Mutating a nanobody against a Winogradskyella TerB family protein

The most distinctive residue of this site is a lysine that sits just where a loop gives way to a helix, offering a binder both a positive charge and a long hydrocarbon stem. It belongs to a TerB family tellurite resistance protein from Winogradskyella, and the sequence here may cover just one domain.

The target sequence: MSEELLTRLGCLFYAIAKADNNLSFHEYFKLTEILEKHWQHIGETNIAYIKSKFNTLQENNAAAAACFNAFLEFLHQYPNLFDDEFKTLILKTANEIAYAYAKINKSELNFMARLSLEFKK

The starting nanobody: QVQLVESGGGLVQAGGSLRLSCAASGFIFGVSIDWWYRQAPGKEREWVAAILNANGFTWYADSVKGRFTISRDNAKNTVYLQMNSLKPEDTAVYYCNVVNLDDDGETSDYWGQGTQVTVSA

The predicted pose of the binder on its target:
Amino acid sequence: MSEELLTRLGCLFYAIAKADNNLSFHEYFKLTEILEKHWQHIGETNIAYIKSKFNTLQENNAAAAACFNAFLEFLHQYPNLFDDEFKTLILKTANEIAYAYAKINKSELNFMARLSLEFKK
Amino acid sequence: QVQLVESGGGLVQAGGSLRLSCAASGFIFGVSIDWWYRQAPGKEREWVAAILNANGFTWYADSVKGRFTISRDNAKNTVYLQMNSLKPEDTAVYYCNVVNLDDDGETSDYWGQGTQVTVSA
Repeated sequence: MSEELLTRLGCLFYAIAKADNNLSFHEYFKLTEILEKHWQHIGETNIAYIKSKFNTLQENNAAAAACFNAFLEFLHQYPNLFDDEFKTLILKTANEIAYAYAKINKSELNFMARLSLEFKK
Repeated sequence: QVQLVESGGGLVQAGGSLRLSCAASGFIFGVSIDWWYRQAPGKEREWVAAILNANGFTWYADSVKGRFTISRDNAKNTVYLQMNSLKPEDTAVYYCNVVNLDDDGETSDYWGQGTQVTVSA
């Protein structure tokens, strides 16, 4: 996987976790469990890269909407990187992140709906 | 013009069950999240459950997990809320809300008029 793809995945997962909630430092460890559960096939180095980008965004208190849009821009530029199996994995991961962090809110679920719409195009 | 009509509310004893329905009329493109909200007297409106029509993902507030089930009949364009093991604190006006994203990514937000649920001790 390219470093840019890993970066954009970090942006997406951060946006789902952040939404309009304040994200605590302990919630980085929830992402670790989710990625190690479902993303083992990409290897530990690639998983660590995604986590590092998520952590950087959290430390900088990055805006969730901007990070979500950064993923969508990449998806639109390189749609061929996202086959159906990969889209399914991403959606499953995003849903687990939405459940794992603080509380479900309208902004998180609107991101989930937008992601689903974009993957059907 | 999309219209939402809730039904199925009423008076029920604690421990009982009710099934709410929200029928949507009109034409909805794209992807939607169907929400159930509730508002008790003197309290803020709060979400209860949500379902994403694209993949059937469901979300529940902690206060209703294991007791309430959201579902959707796409052929009837209707969302349901099965409410079991009802408690007096579930007493509220229940509203359905549909957030729709069309193919252009534009959002539309539709609300029903609400249906009263009263749970007696």

That lysine is K106, counting sequentially along each chain rather than by an antibody scheme. All structures and binding changes here are computed predictions, not measurements. Each mutant is built on and compared with the reference, meaning the best design so far.

L52Y, in the nanobody's CDR2, is predicted to impair binding. The leucine rests against target M112 and A113, a nonpolar patch that suits an aliphatic side chain. The tyrosine version cannot be placed reliably on the target, so the cause is an inference: a longer, rigid ring with a polar tip may not fit there.

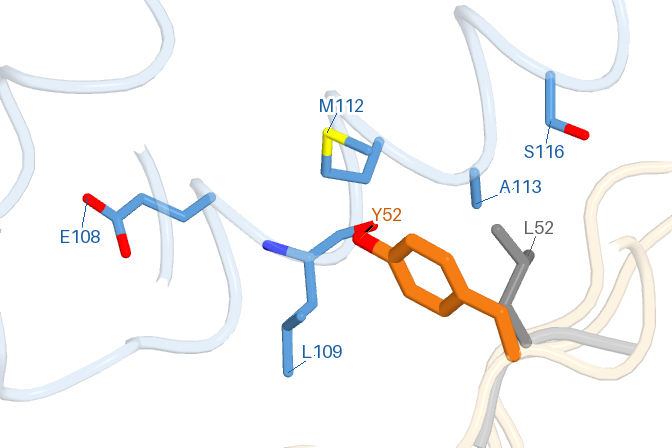
L52Y near target L109, M112, A113 and S116, with the old side chain in gray, the new one in orange and target residues in blue. Here and below, any dashes link polar atoms that lie close in one sampled model; only those that persist from model to model count as bonds in the text.

D103F, in CDR3, comes out behind in the prediction. The aspartate only grazes target L117 and K121, and the phenylalanine mutant has no dependable modelled complex. Losing a negative charge near K121 or exposing a greasy ring could matter, but such marginal contacts do not really explain the result.

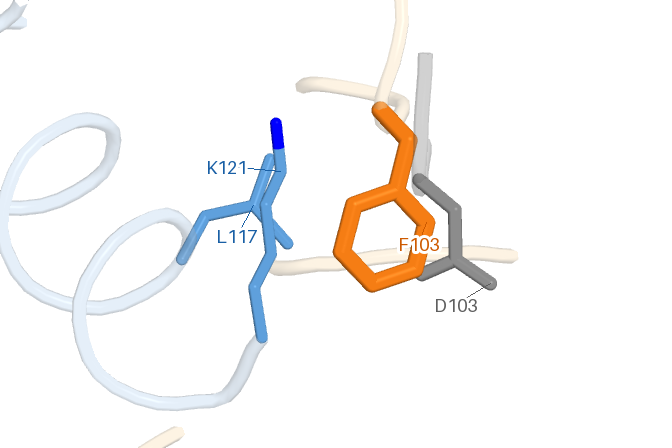
D103F beside target L117 and K121.

With L101E, also in CDR3, predicted binding is impaired. The leucine lies across target A113, R114 and L117. A glutamate might seem a natural partner for R114, but no trustworthy arrangement of the two chains emerges. The likely problem is that a carboxylate must shed water to sit beside the nonpolar A113 and L117.

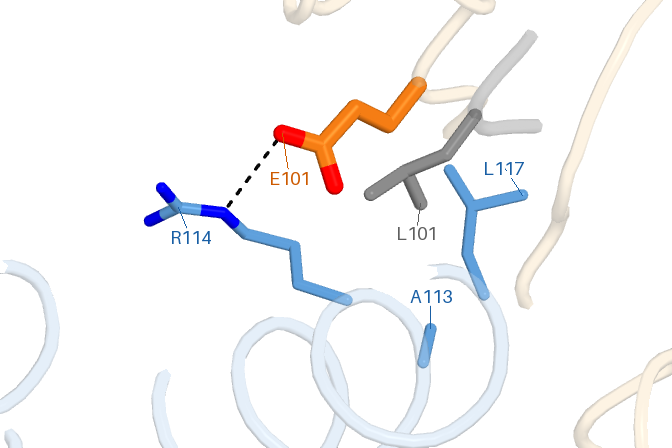
L101E with target A113, R114 and L117.

The CDR2 mutation W59G is predicted to impair binding. The tryptophan hydrogen bonds to target N95 and spreads its ring over N95, Y99, I104 and L109, so one side chain supplies both a polar link and a broad nonpolar face. Glycine can replace neither, which probably explains why the mutant's position on the target becomes uncertain.

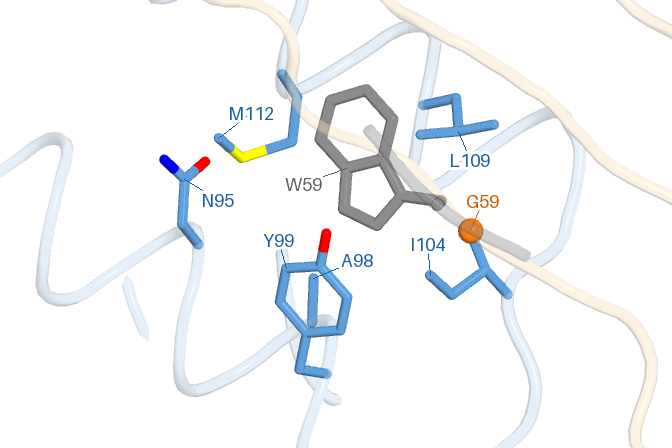
W59G among target N95, Y99, I104 and L109.

Next door, T58I leaves predicted binding about the same. The threonine only brushes target Y99, whereas the isoleucine hydrogen bonds to it through the backbone, and nanobody N55 picks up a hydrogen bond to target S116. Neither bond uses the new side chain, and together they bring no clear benefit, so the reference keeps T58.

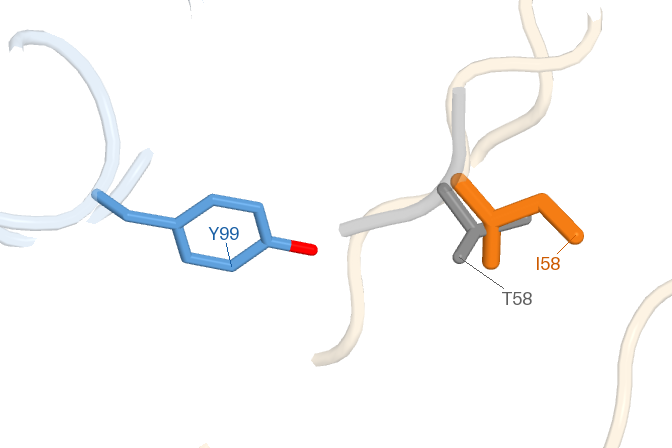
T58I next to target Y99.

N97P, at the base of CDR3, falls behind the reference in the prediction. The asparagine hydrogen bonds to target K106. Proline has no side-chain group to accept that bond and also constrains the backbone. Either effect could be responsible, and the mutant's modelled complex is too uncertain to separate them.

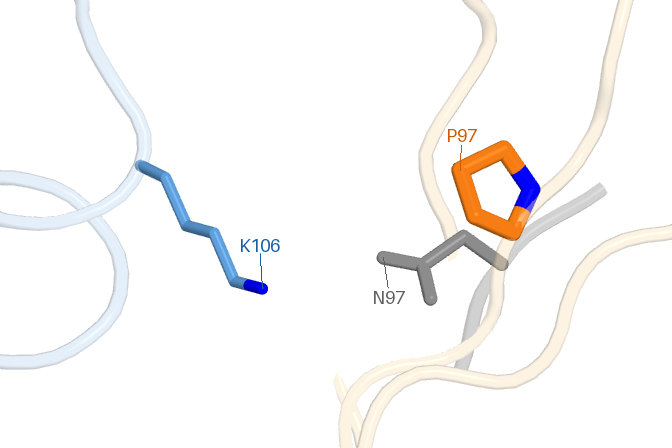
N97P next to target K106.

D102Q, in CDR3, comes out roughly level in the prediction. The aspartate makes only glancing contact with target L117, while the glutamine forms a backbone hydrogen bond to target R114. As with T58I, an extra hydrogen bond in a model need not make a better design, and the mutation is not kept.

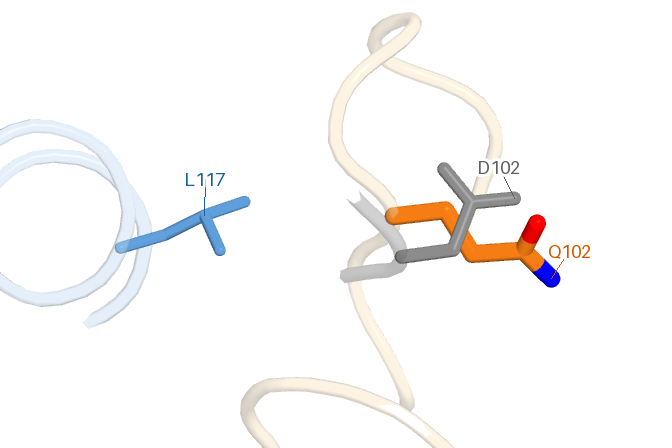
D102Q near target L117.

At the same position, D102N makes no real difference to predicted binding. The asparagine skims target L117 just as the aspartate does, and elsewhere nanobody W59 loses its packing against target N95. Two neutral amides now do about as well as the acid, suggesting that this charge matters little. The starting design remains the reference.

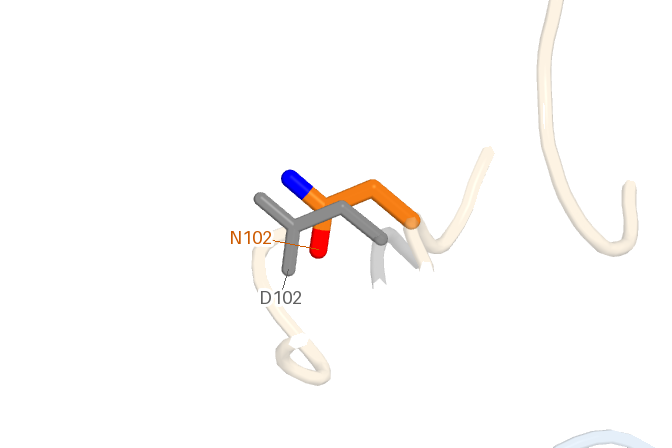
D102N, with no target residue close enough to be drawn.

F57T, in CDR2, is predicted to impair binding. The phenylalanine ring lies against target L91, N95 and M112, reaching two helical stretches at once. With threonine, the prediction settles on no convincing complex. A short, partly polar side chain presumably cannot cover the nonpolar surface between L91 and M112.

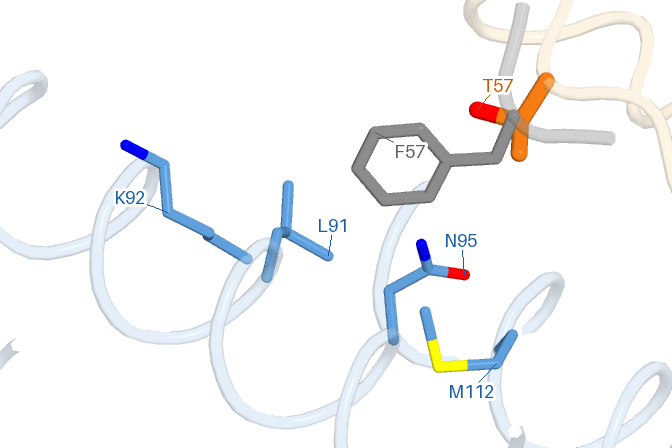
F57T with target L91, K92, N95 and M112.

L101V, in CDR3, comes out ahead in the prediction. Valine keeps the leucine's contacts with target A113 and R114 but gives up the one with L117. A lost contact does not by itself explain a gain, though a more compact side chain may let the loop sit more comfortably against the helix. Taken with L101E, this suggests a position that prefers something small and nonpolar. The L101V mutant becomes the reference.

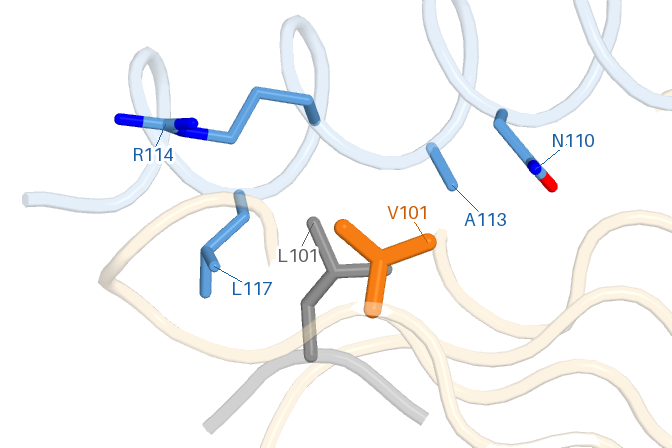
L101V with target N110, A113, R114 and L117.

Back in CDR2, F57K is predicted to impair binding severely. The ring that covers target L91, N95 and M112 is gone, and the mutant cannot be positioned with any certainty. Lysine has the length that threonine lacks, but it is flexible and charged, and target K92 is nearby. Reach alone seems insufficient here.

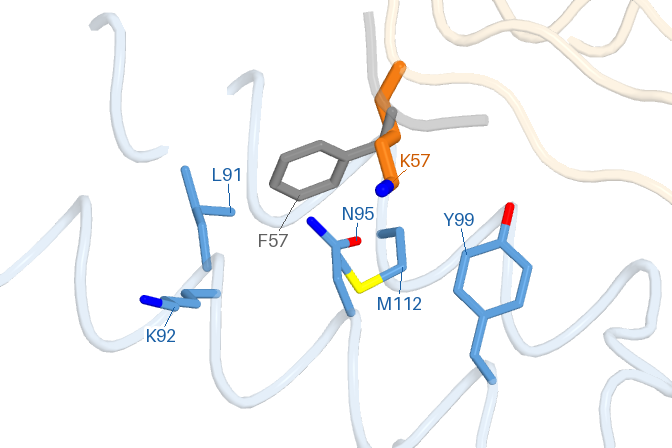
F57K among target L91, K92, N95, Y99 and M112.

W35M, in CDR1, lands far behind in the prediction. In the current reference, the tryptophan presses against target I104, N105, K106 and L109, covering the junction of loop and helix. The methionine version yields no reliable structure to inspect. Since methionine is also hydrophobic, the size and flat shape of the indole are probably what count.

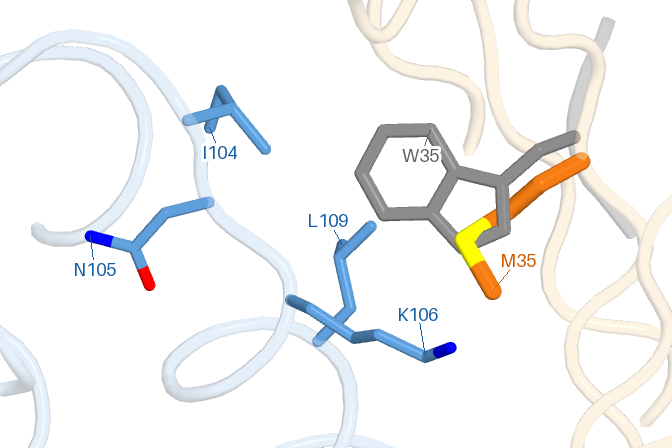
W35M with target I104, N105, K106 and L109.

For F57H, the prediction is a large loss of binding. Histidine keeps a flat ring where phenylalanine meets target L91, N95 and M112, yet the placement of the nanobody again becomes doubtful. Its ring is smaller and much more polar. Threonine, lysine and histidine all point to the same inference, that this patch needs a sizeable nonpolar surface.

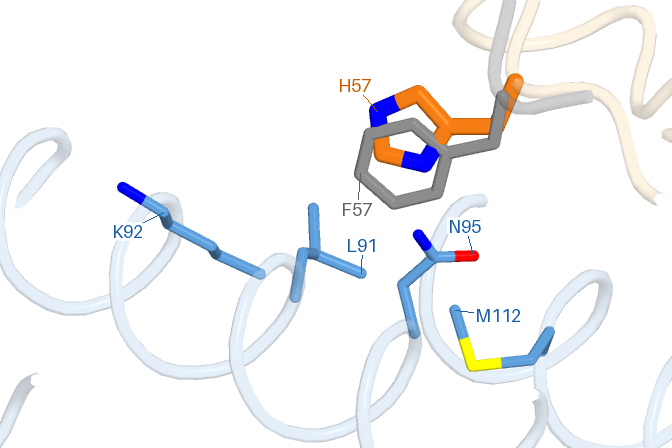
F57H with target L91, K92, N95 and M112.

A54L, in CDR2, is predicted to improve binding. The alanine contributes a backbone hydrogen bond to target K120. Leucine trades that for packing against S116, L117 and K120, and the neighbouring nanobody N55 gains a hydrogen bond to S116. That bond also appears with T58I, to no clear advantage, so the likelier source of the gain is leucine covering L117 and the hydrocarbon stem of K120. The reference now carries A54L and L101V.

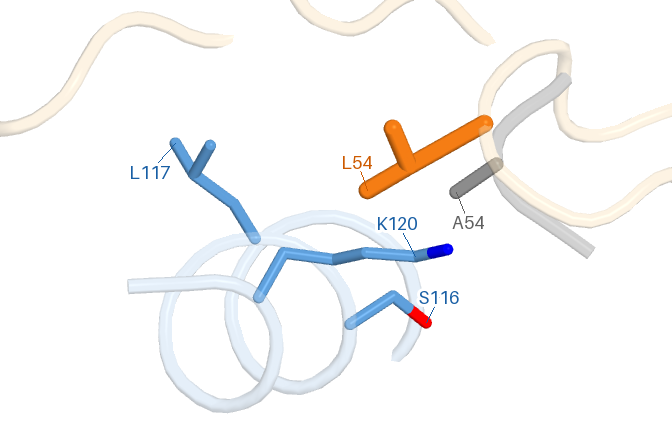
A54L beside target S116, L117 and K120.

V31A, in CDR1, moves ahead of that reference in the prediction and is carried forward. The valine touches target A113 and L117, while alanine keeps only A113. The contacts do not show why this helps. One possibility is that, with nanobody L54 now against L117, a smaller residue at 31 relieves crowding, but V31A is not tested without A54L.

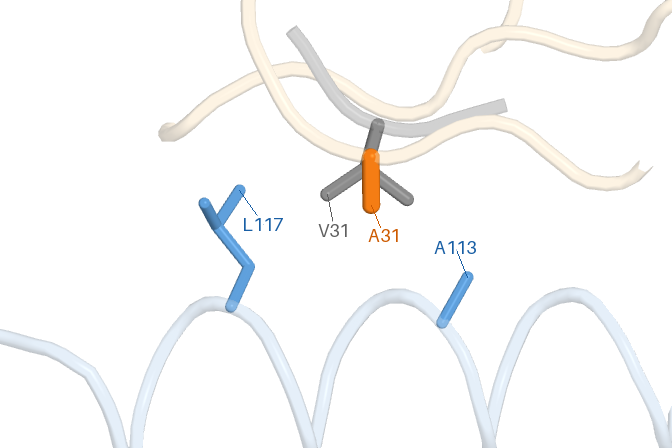
V31A beside target A113 and L117.

D109T, in the nanobody's CDR3, is predicted to impair binding. The aspartate forms a salt bridge with target K106, whereas the uncharged threonine hardly reaches the lysine. Framework residue Y60 also loses its backbone hydrogen bond to target Y99, hinting at a shift across the wider interface. Loss of the charge pair is the simplest explanation, and D109 stays.

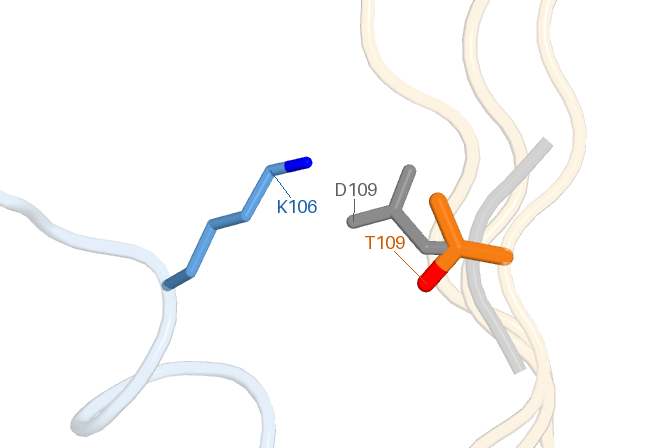
D109T next to target K106.

The best design overall combines V31A, A54L and L101V. It comes out far ahead of the starting nanobody in the prediction, and its interface is modelled with confidence.

Its sequence: QVQLVESGGGLVQAGGSLRLSCAASGFIFGASIDWWYRQAPGKEREWVAAILNLNGFTWYADSVKGRFTISRDNAKNTVYLQMNSLKPEDTAVYYCNVVNVDDDGETSDYWGQGTQVTVSA

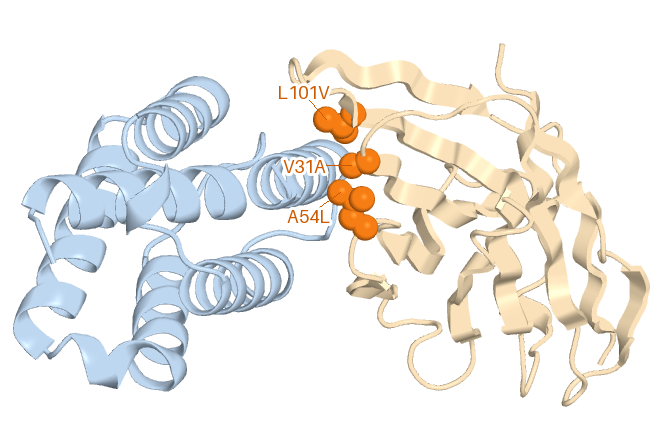
The whole final complex, with the target in pale blue, the nanobody in pale orange and the side chains changed by V31A, A54L and L101V as orange spheres.

What the predictions favor against this target is, first, a core of large aromatic side chains. Nanobody W35 covers target I104, N105, K106 and L109, W59 lies on N95, Y99, I104 and L109, and F57 spans L91, N95 and M112. They also favor polar partners for target K106, namely an acid at nanobody position 109 and a hydrogen bond acceptor at 97, with Y37 and V99 packed alongside the lysine.

Along the target helix from A113 to K120, the predictions favor aliphatic side chains of well-matched size: on the nanobody, alanine at 31, valine at 101 and leucine at 52 and 54. Positions 58 and 102 tolerate the substitutions tried but gain nothing clear from them. The changes to avoid, going by these predictions, are shrinking the core aromatics or making them polar, removing a partner of K106, placing a negative charge at 101, and introducing a bulky ring at 52 or 103.